# Mutations in a helical minibinder against a bacteriophage protein

The target was a bacteriophage protein, or possibly one domain of it. Its binding site spanned several β-strands, the neighbouring loops and the C-terminal region, and mixed aromatic side chains with charged ones.

Target sequence: MRKNRRFTVEDLKEYSISKGYVLEFHRYKKVFTLRKAENPASWSWVYFPHTEDKLVELVDDLTYEGWLIAIDKTITEISEPDKINL

Starting minibinder, 79 residues: MTDAQRYELKQALIDAMSIREIERLRRVLSRREQHELPDAFARAFAAGGVSGVVEVARRIREAGTDEDLLRLLEELKAA

Predicted starting complex, target first:
């Protein structure tokens, strides 16, 4: 019997925290940001994992696995010497 | 700038910019320019608070061509 993978924003926030980051959903604007837990000045918007210029707007825009890739890419961008804060 | 001010700046930026405007900035600006733009917003915030951030966002919105946007960034860097 196959189970569909279900997840919530809380699951994504828990993953982010495990990496030292805080995922924030800005519901009015329909946009997600990720920031370092220790340094709020180090943050970025969360983009689709396979495009460089499209923002994720809804939890349901991605599968759970897609979300983990998007979060990991955002972490890499925040951690690079030439960080992108847009 | 204090942590409280940094948080206020972040919220002002999120409130002032639409998704489409952020996507445009990501598409048009080089990675280096993308790093420089947050500093421009921080300077505007230091000078005029939330109103300073809103004004920069308005100028970005009114930059009708990609060339206008790049010129605006150079003006903001020089300020």

All structures and binding effects described here were predicted by computation, and none was measured.

In the starting model, binder helix 1 lay across the target's His26, Trp43 and Trp45. Helix 2 met the target loop from Glu52 to Glu57, and helix 3 reached the target's tail. Each design was made from and compared with the best one so far, called the parent sequence.

## Design 1: R27Y and L37S

Combining R27Y in helix 2 with L37S in helix 3 sharply decreased predicted affinity. Binder Arg27 had only grazed target Asp53, while Leu37 had rested against target Leu86. The variant could not be placed reliably on the target. Losing a hydrophobic contact may have mattered, but the two effects could not be separated, and neither mutation was kept.

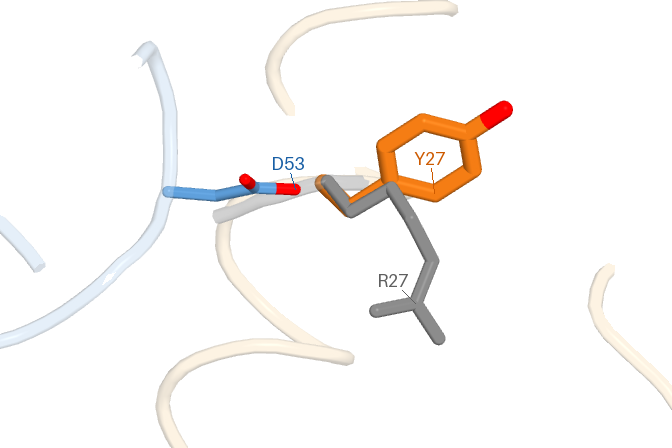
R27Y beside target Asp53, with the old side chain in gray, the new one in orange and the target in blue. The close-ups each come from a single predicted structure, whose polar contacts are dashed; a bond that most other predictions lack is treated as absent in the text.

## Design 2: I19H

Predicted affinity increased with I19H in helix 2. Isoleucine had lain against target Lys30, Leu55 and Glu57. Histidine kept those neighbours, reached Val31, and formed hydrogen bonds to Glu57 and the backbone of Lys29 and Lys30. Its ring could both fill space and engage polar groups, a plausible source of the gain. Binder Ile22 also picked up target Tyr47. This design became the parent sequence.

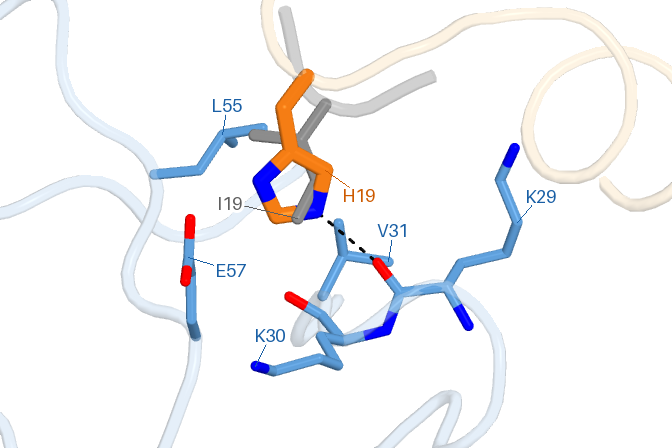
I19H among target Lys29, Lys30, Val31, Leu55 and Glu57.

## Design 3: R26K

R26K, in helix 2, caused a large decrease in predicted affinity and was dropped. Arginine had contacted target Tyr47, Glu52 and Asp53, hydrogen-bonded to the Glu52 backbone and formed a salt bridge with Glu77, despite target Lys73 nearby. Lysine gave no dependable binding geometry. Positive charge alone therefore seemed insufficient, perhaps because lysine lacks the broad, flat guanidinium group that lets arginine engage several partners at once.

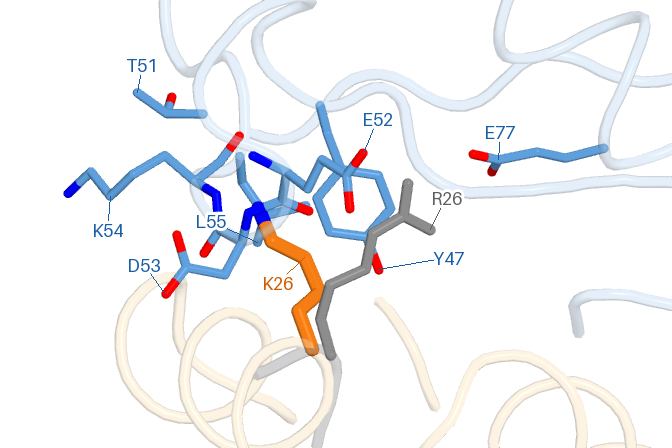
R26K overlaid on the parent's pose, with target residues including Tyr47, Glu52, Asp53 and Glu77.

## Design 4: E23W and R31H

With E23W in helix 2 and R31H in helix 3, predicted affinity decreased steeply. Binder Glu23 had fitted against target Asp53, Lys54 and Leu55 and accepted a hydrogen bond from the Leu55 backbone. Binder Arg31 had formed a salt bridge with target Glu52. The new complex was too uncertain to interpret, though bulky tryptophan and mostly neutral histidine were unlikely to reproduce those interactions. Both were discarded.

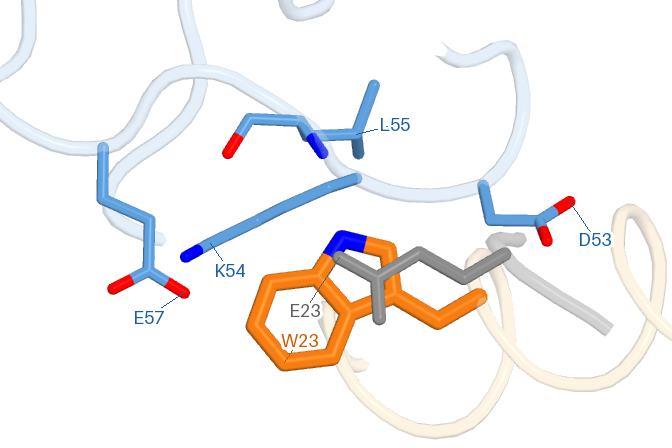
E23W next to target Asp53, Lys54, Leu55 and Glu57.

## Design 5: R26N

The R26N mutation greatly decreased predicted affinity, and no trustworthy bound arrangement emerged. Asparagine, being neutral, could not replace the salt bridge to target Glu77, and it was probably too short to reach the Glu52 backbone. Arg26 stayed in the parent sequence.

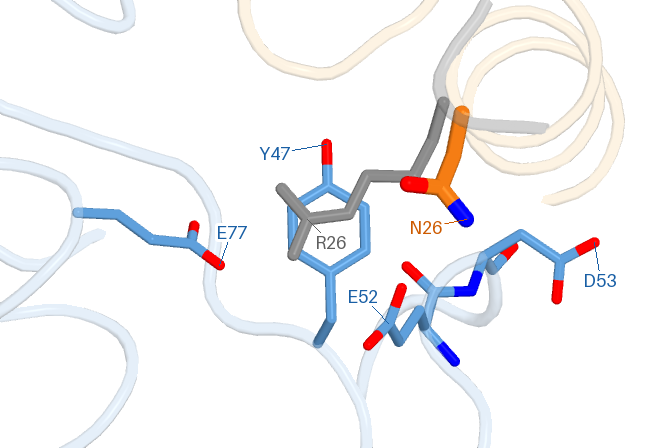
R26N superimposed on the parent's pose near target Tyr47, Glu52, Asp53 and Glu77.

## Design 6: R6M and M17L

Together, R6M in helix 1 and M17L in the following loop increased predicted affinity. Binder Met6 touched target Ala41, as arginine had. Leu17 lost the backbone hydrogen bond to target Lys29 and only brushed that residue and Trp45. Elsewhere, binder Arg26 and Gln34 gained contact with target Leu86. The local contacts did not explain the improvement, and neither mutation could be credited alone. Both were carried forward.

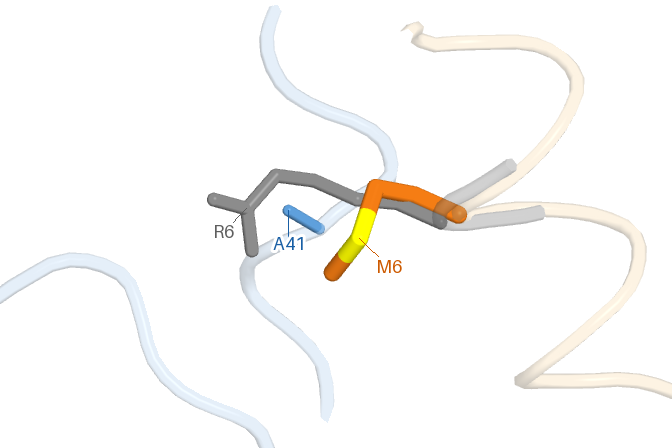
R6M beside target Ala41.

## Design 7: H19I

Restoring isoleucine through H19I increased predicted affinity and gave the next parent sequence. Histidine's hydrogen bonds disappeared, while Ile19 settled against target Val31, Leu55 and Glu57, and binder Tyr7 gained contact with target Pro40. A branched hydrophobic side chain plausibly suited the valine and leucine. However, the opposite exchange had helped in design 2, before R6M and M17L were present. The preference may have depended on that background or reflected variability in the predictions.

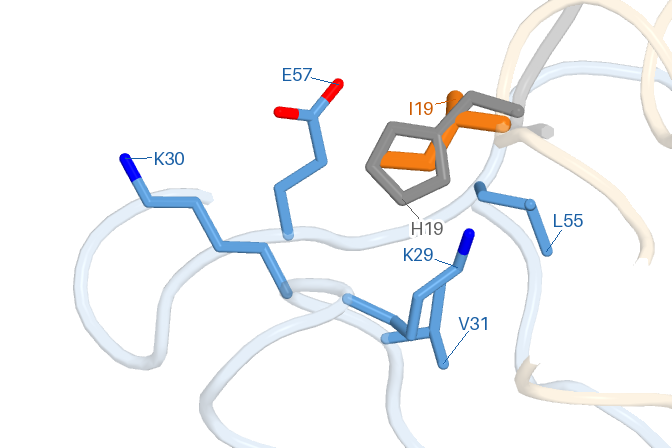
H19I surrounded by target Lys29, Lys30, Val31, Leu55 and Glu57.

## Design 8: M6A and L13I

An increase in predicted affinity followed M6A and L13I, both in helix 1. Binder Ala6 contacted target Pro40 as well as Ala41. Ile13 kept target Trp43 and exchanged Ile84 for Trp45. The small alanine may have allowed a closer approach, and isoleucine may have fitted the two indole rings better, but neither was tested alone.

Binder Tyr7 also gained a hydrogen bond to target Arg35, and Leu17 a backbone hydrogen bond to target Lys29, while some contacts with the target's tail were lost. Both mutations entered the parent sequence.

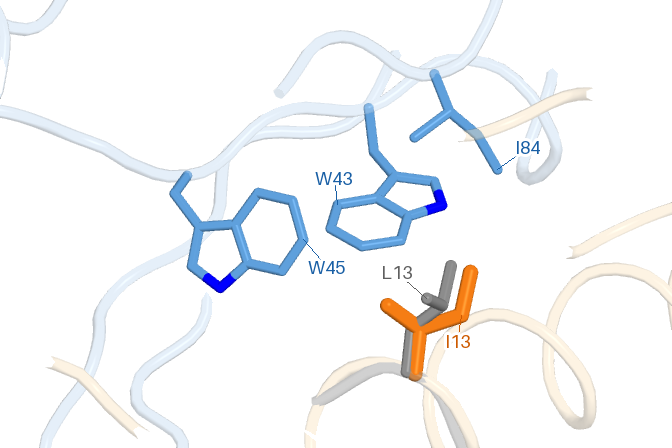
L13I with target Trp43, Trp45 and Ile84.

## Design 9: E23L and R26I

Pairing E23L with R26I decreased predicted affinity by a wide margin. Binder Leu23 still touched target Lys54 and Leu55, and Ile26 lay against target Tyr47 and Leu55. However, the hydrogen bonds to the target's Leu55 and Glu52 backbone were gone, along with the Glu77 salt bridge. Hydrophobic contact apparently could not replace these polar interactions, and the pair was set aside.

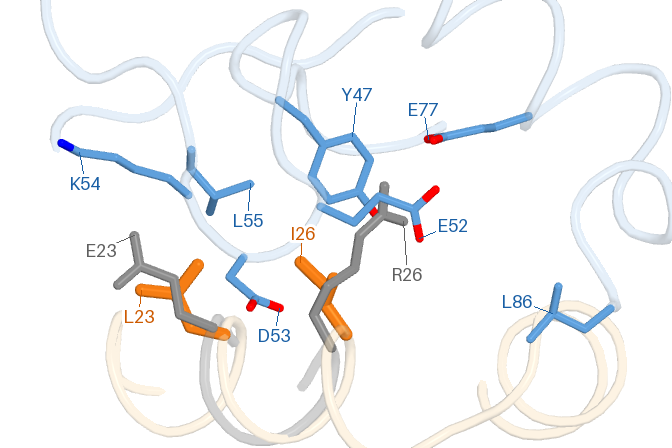
R26I and E23L facing target Tyr47, Glu52 through Leu55, Glu77 and Leu86.

## Design 10: R26Q

On its own, R26Q decreased predicted affinity. Glutamine preserved the hydrogen bond to the target's Glu52 backbone and added one to Tyr47, but the Glu77 salt bridge vanished, and binder Ile22 lost contact with Tyr47. Retaining part of arginine's network may explain why the penalty was smaller than for lysine or asparagine, although those were tested in an earlier background. The parent sequence kept arginine.

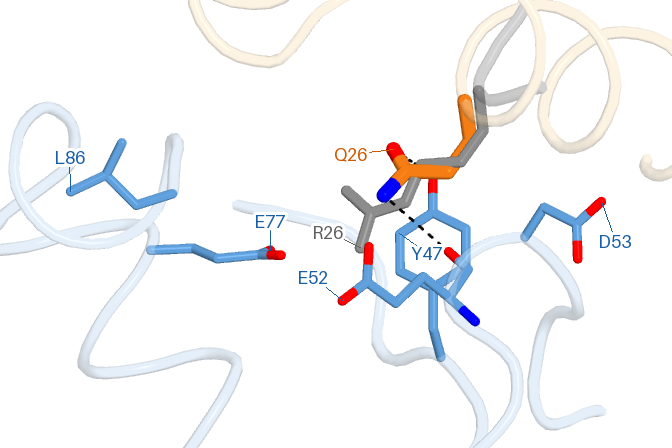
R26Q near target Tyr47, Glu52, Asp53, Glu77 and Leu86.

## Design 11: I14D and I22M

Predicted affinity decreased drastically with I14D in helix 1 and I22M in helix 2. Binder Ile14 had nestled against target His26, Lys29 and Trp43, and Ile22 against target Trp45, Tyr47 and Leu55. The variant's position on the target was unresolved. Burying a carboxylate beside aromatic rings was probably costly, though the more flexible methionine could also have contributed. Neither was retained.

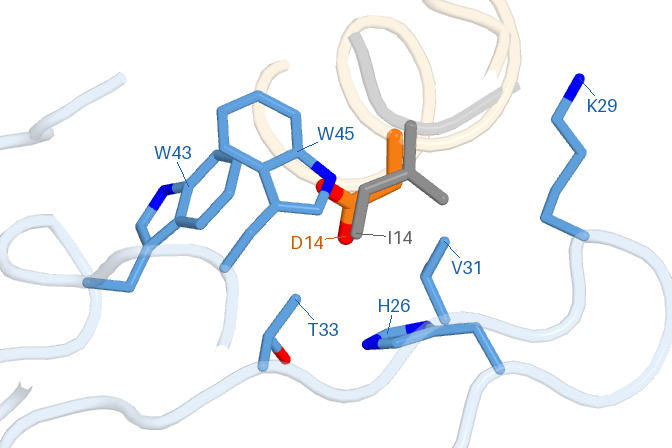
I14D placed on the parent's pose, with target His26, Lys29, Val31, Thr33, Trp43 and Trp45.

## Design 12: I14R and R26Q

The combination of I14R and R26Q produced a large decrease in predicted affinity and was rejected. No reliable complex was available for inspection. Because R26Q alone had cost less in the same parent sequence, I14R appeared to add a penalty of its own. A long cationic side chain was probably a poor match for the aromatic surface beside target Lys29.

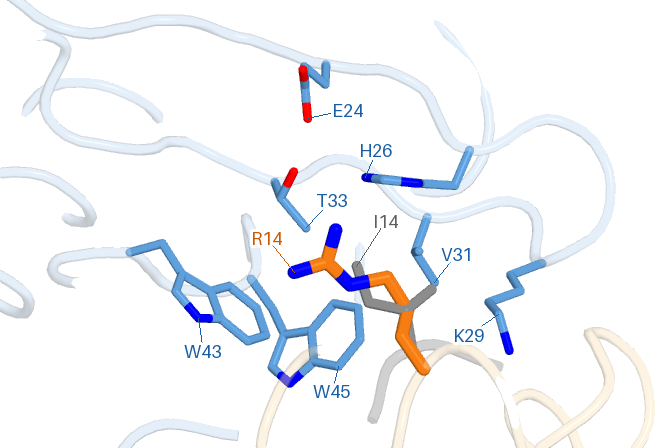
I14R amid target residues including His26, Lys29, Trp43 and Trp45.

## Design 13: E23D and L37Y

E23D with L37Y strongly decreased predicted affinity. Aspartate retained glutamate's charge but, one methylene shorter, lost the hydrogen bond to the target's Leu55 backbone and only skimmed that loop. Binder Leu37 had no consistent partner in the parent sequence, and Tyr37 made just a glancing contact with target Trp45. Binder Ile14 also shifted from target Trp43 to Trp45. Reduced reach at position 23 was a likely contributor, though not isolated, and the parent sequence stood.

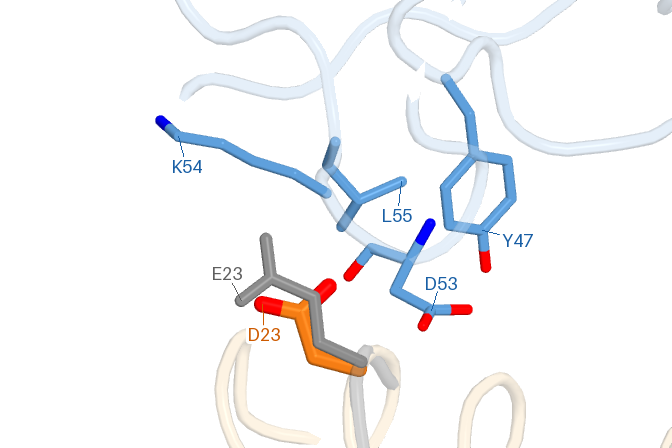
E23D alongside target Tyr47, Asp53, Lys54 and Leu55.

## Design 14: R26Q and H35A

When R26Q was joined by H35A in helix 3, predicted affinity decreased sharply. Binder Gln26 made the same contacts as in design 10, while Ala35 touched target Ile84 in place of histidine's partner, Lys83. The greater loss than with R26Q alone suggested that His35 was useful, although this small contact change did not fully explain why. The design was not kept.

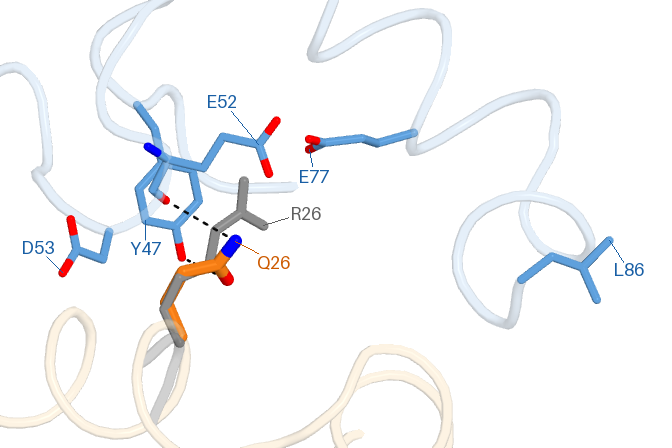
R26Q with target Tyr47, Glu52, Asp53, Glu77 and Leu86.

## Design 15: E23D and R27E

Two helix 2 mutations, E23D and R27E, greatly decreased predicted affinity. Binder Asp23 again lacked the hydrogen bond to the target's Leu55 backbone. Arg27 had leaned on target Asp53, whereas Glu27 scarcely reached it. The shorter side chain at position 23 and repulsion between Glu27 and Asp53 could both have contributed. Neither mutation was adopted.

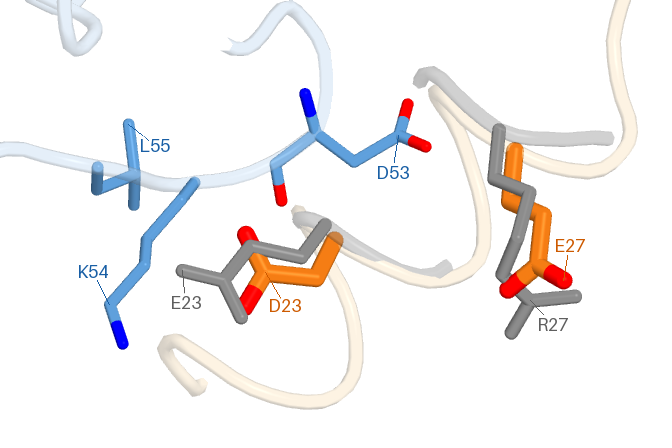
E23D and R27E opposite target Asp53, Lys54 and Leu55.

## Design 16: I14K

I14K alone brought a large decrease in predicted affinity and was discarded. Lysine still contacted target His26 and Trp43 and made a backbone hydrogen bond to Lys29, but binder Tyr7 lost target Arg35, and Ile22 lost target Tyr47. Taken with the aspartate and arginine designs, this suggested that the aromatic patch tolerated neither charge at binder position 14.

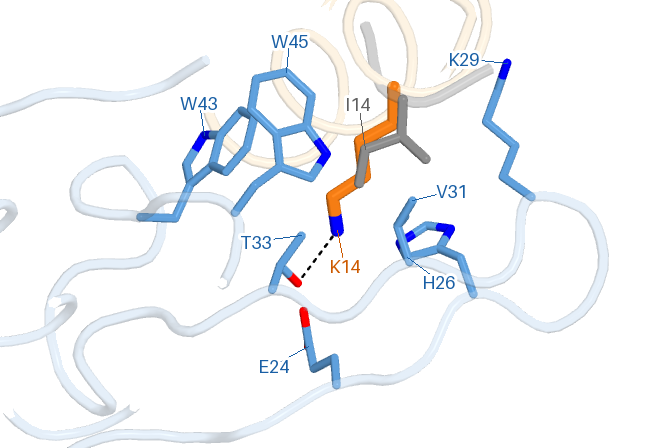
I14K near target residues including His26, Lys29, Trp43 and Trp45.

## The best design and the target's preferences

Design 8 was the best overall, with much higher predicted affinity than the starting binder. Its net mutations were R6A, L13I and M17L.

Final sequence: MTDAQAYELKQAIIDALSIREIERLRRVLSRREQHELPDAFARAFAAGGVSGVVEVARRIREAGTDEDLLRLLEELKAA

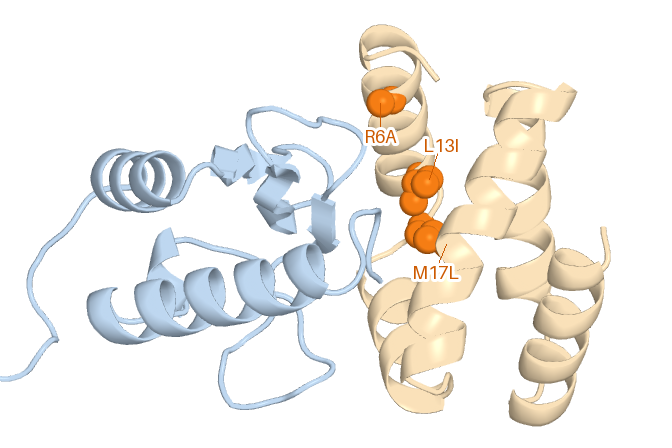
The whole final complex, with the target in pale blue, the binder in pale orange and the side chains changed by R6A, L13I and M17L as orange spheres.

The predictions favored hydrophobic side chains over the target's aromatic surface, with binder Ile13, Ile14 and Ile22 covering target His26, Trp43, Trp45 and Tyr47. Ala6, Ile13 and Leu17 each arrived in a favorable pair, so their individual value remained uncertain. Position 19 accommodated histidine or isoleucine, with isoleucine preferred in the later background. Binder Lys10 formed a salt bridge with target Glu24, and Tyr7 hydrogen-bonded to target Arg35, though neither was varied.

At the target's Glu52 to Leu55 loop, the predictions favored polar side chains of particular length and shape: binder Glu23 to reach the Leu55 backbone, and Arg26 to link the Glu52 backbone with Glu77. They also supported keeping binder His35 against the target's tail. They argued against a charge at position 14 and every replacement tried for Arg26, and, on evidence from paired mutations only, against a shorter or hydrophobic side chain at position 23.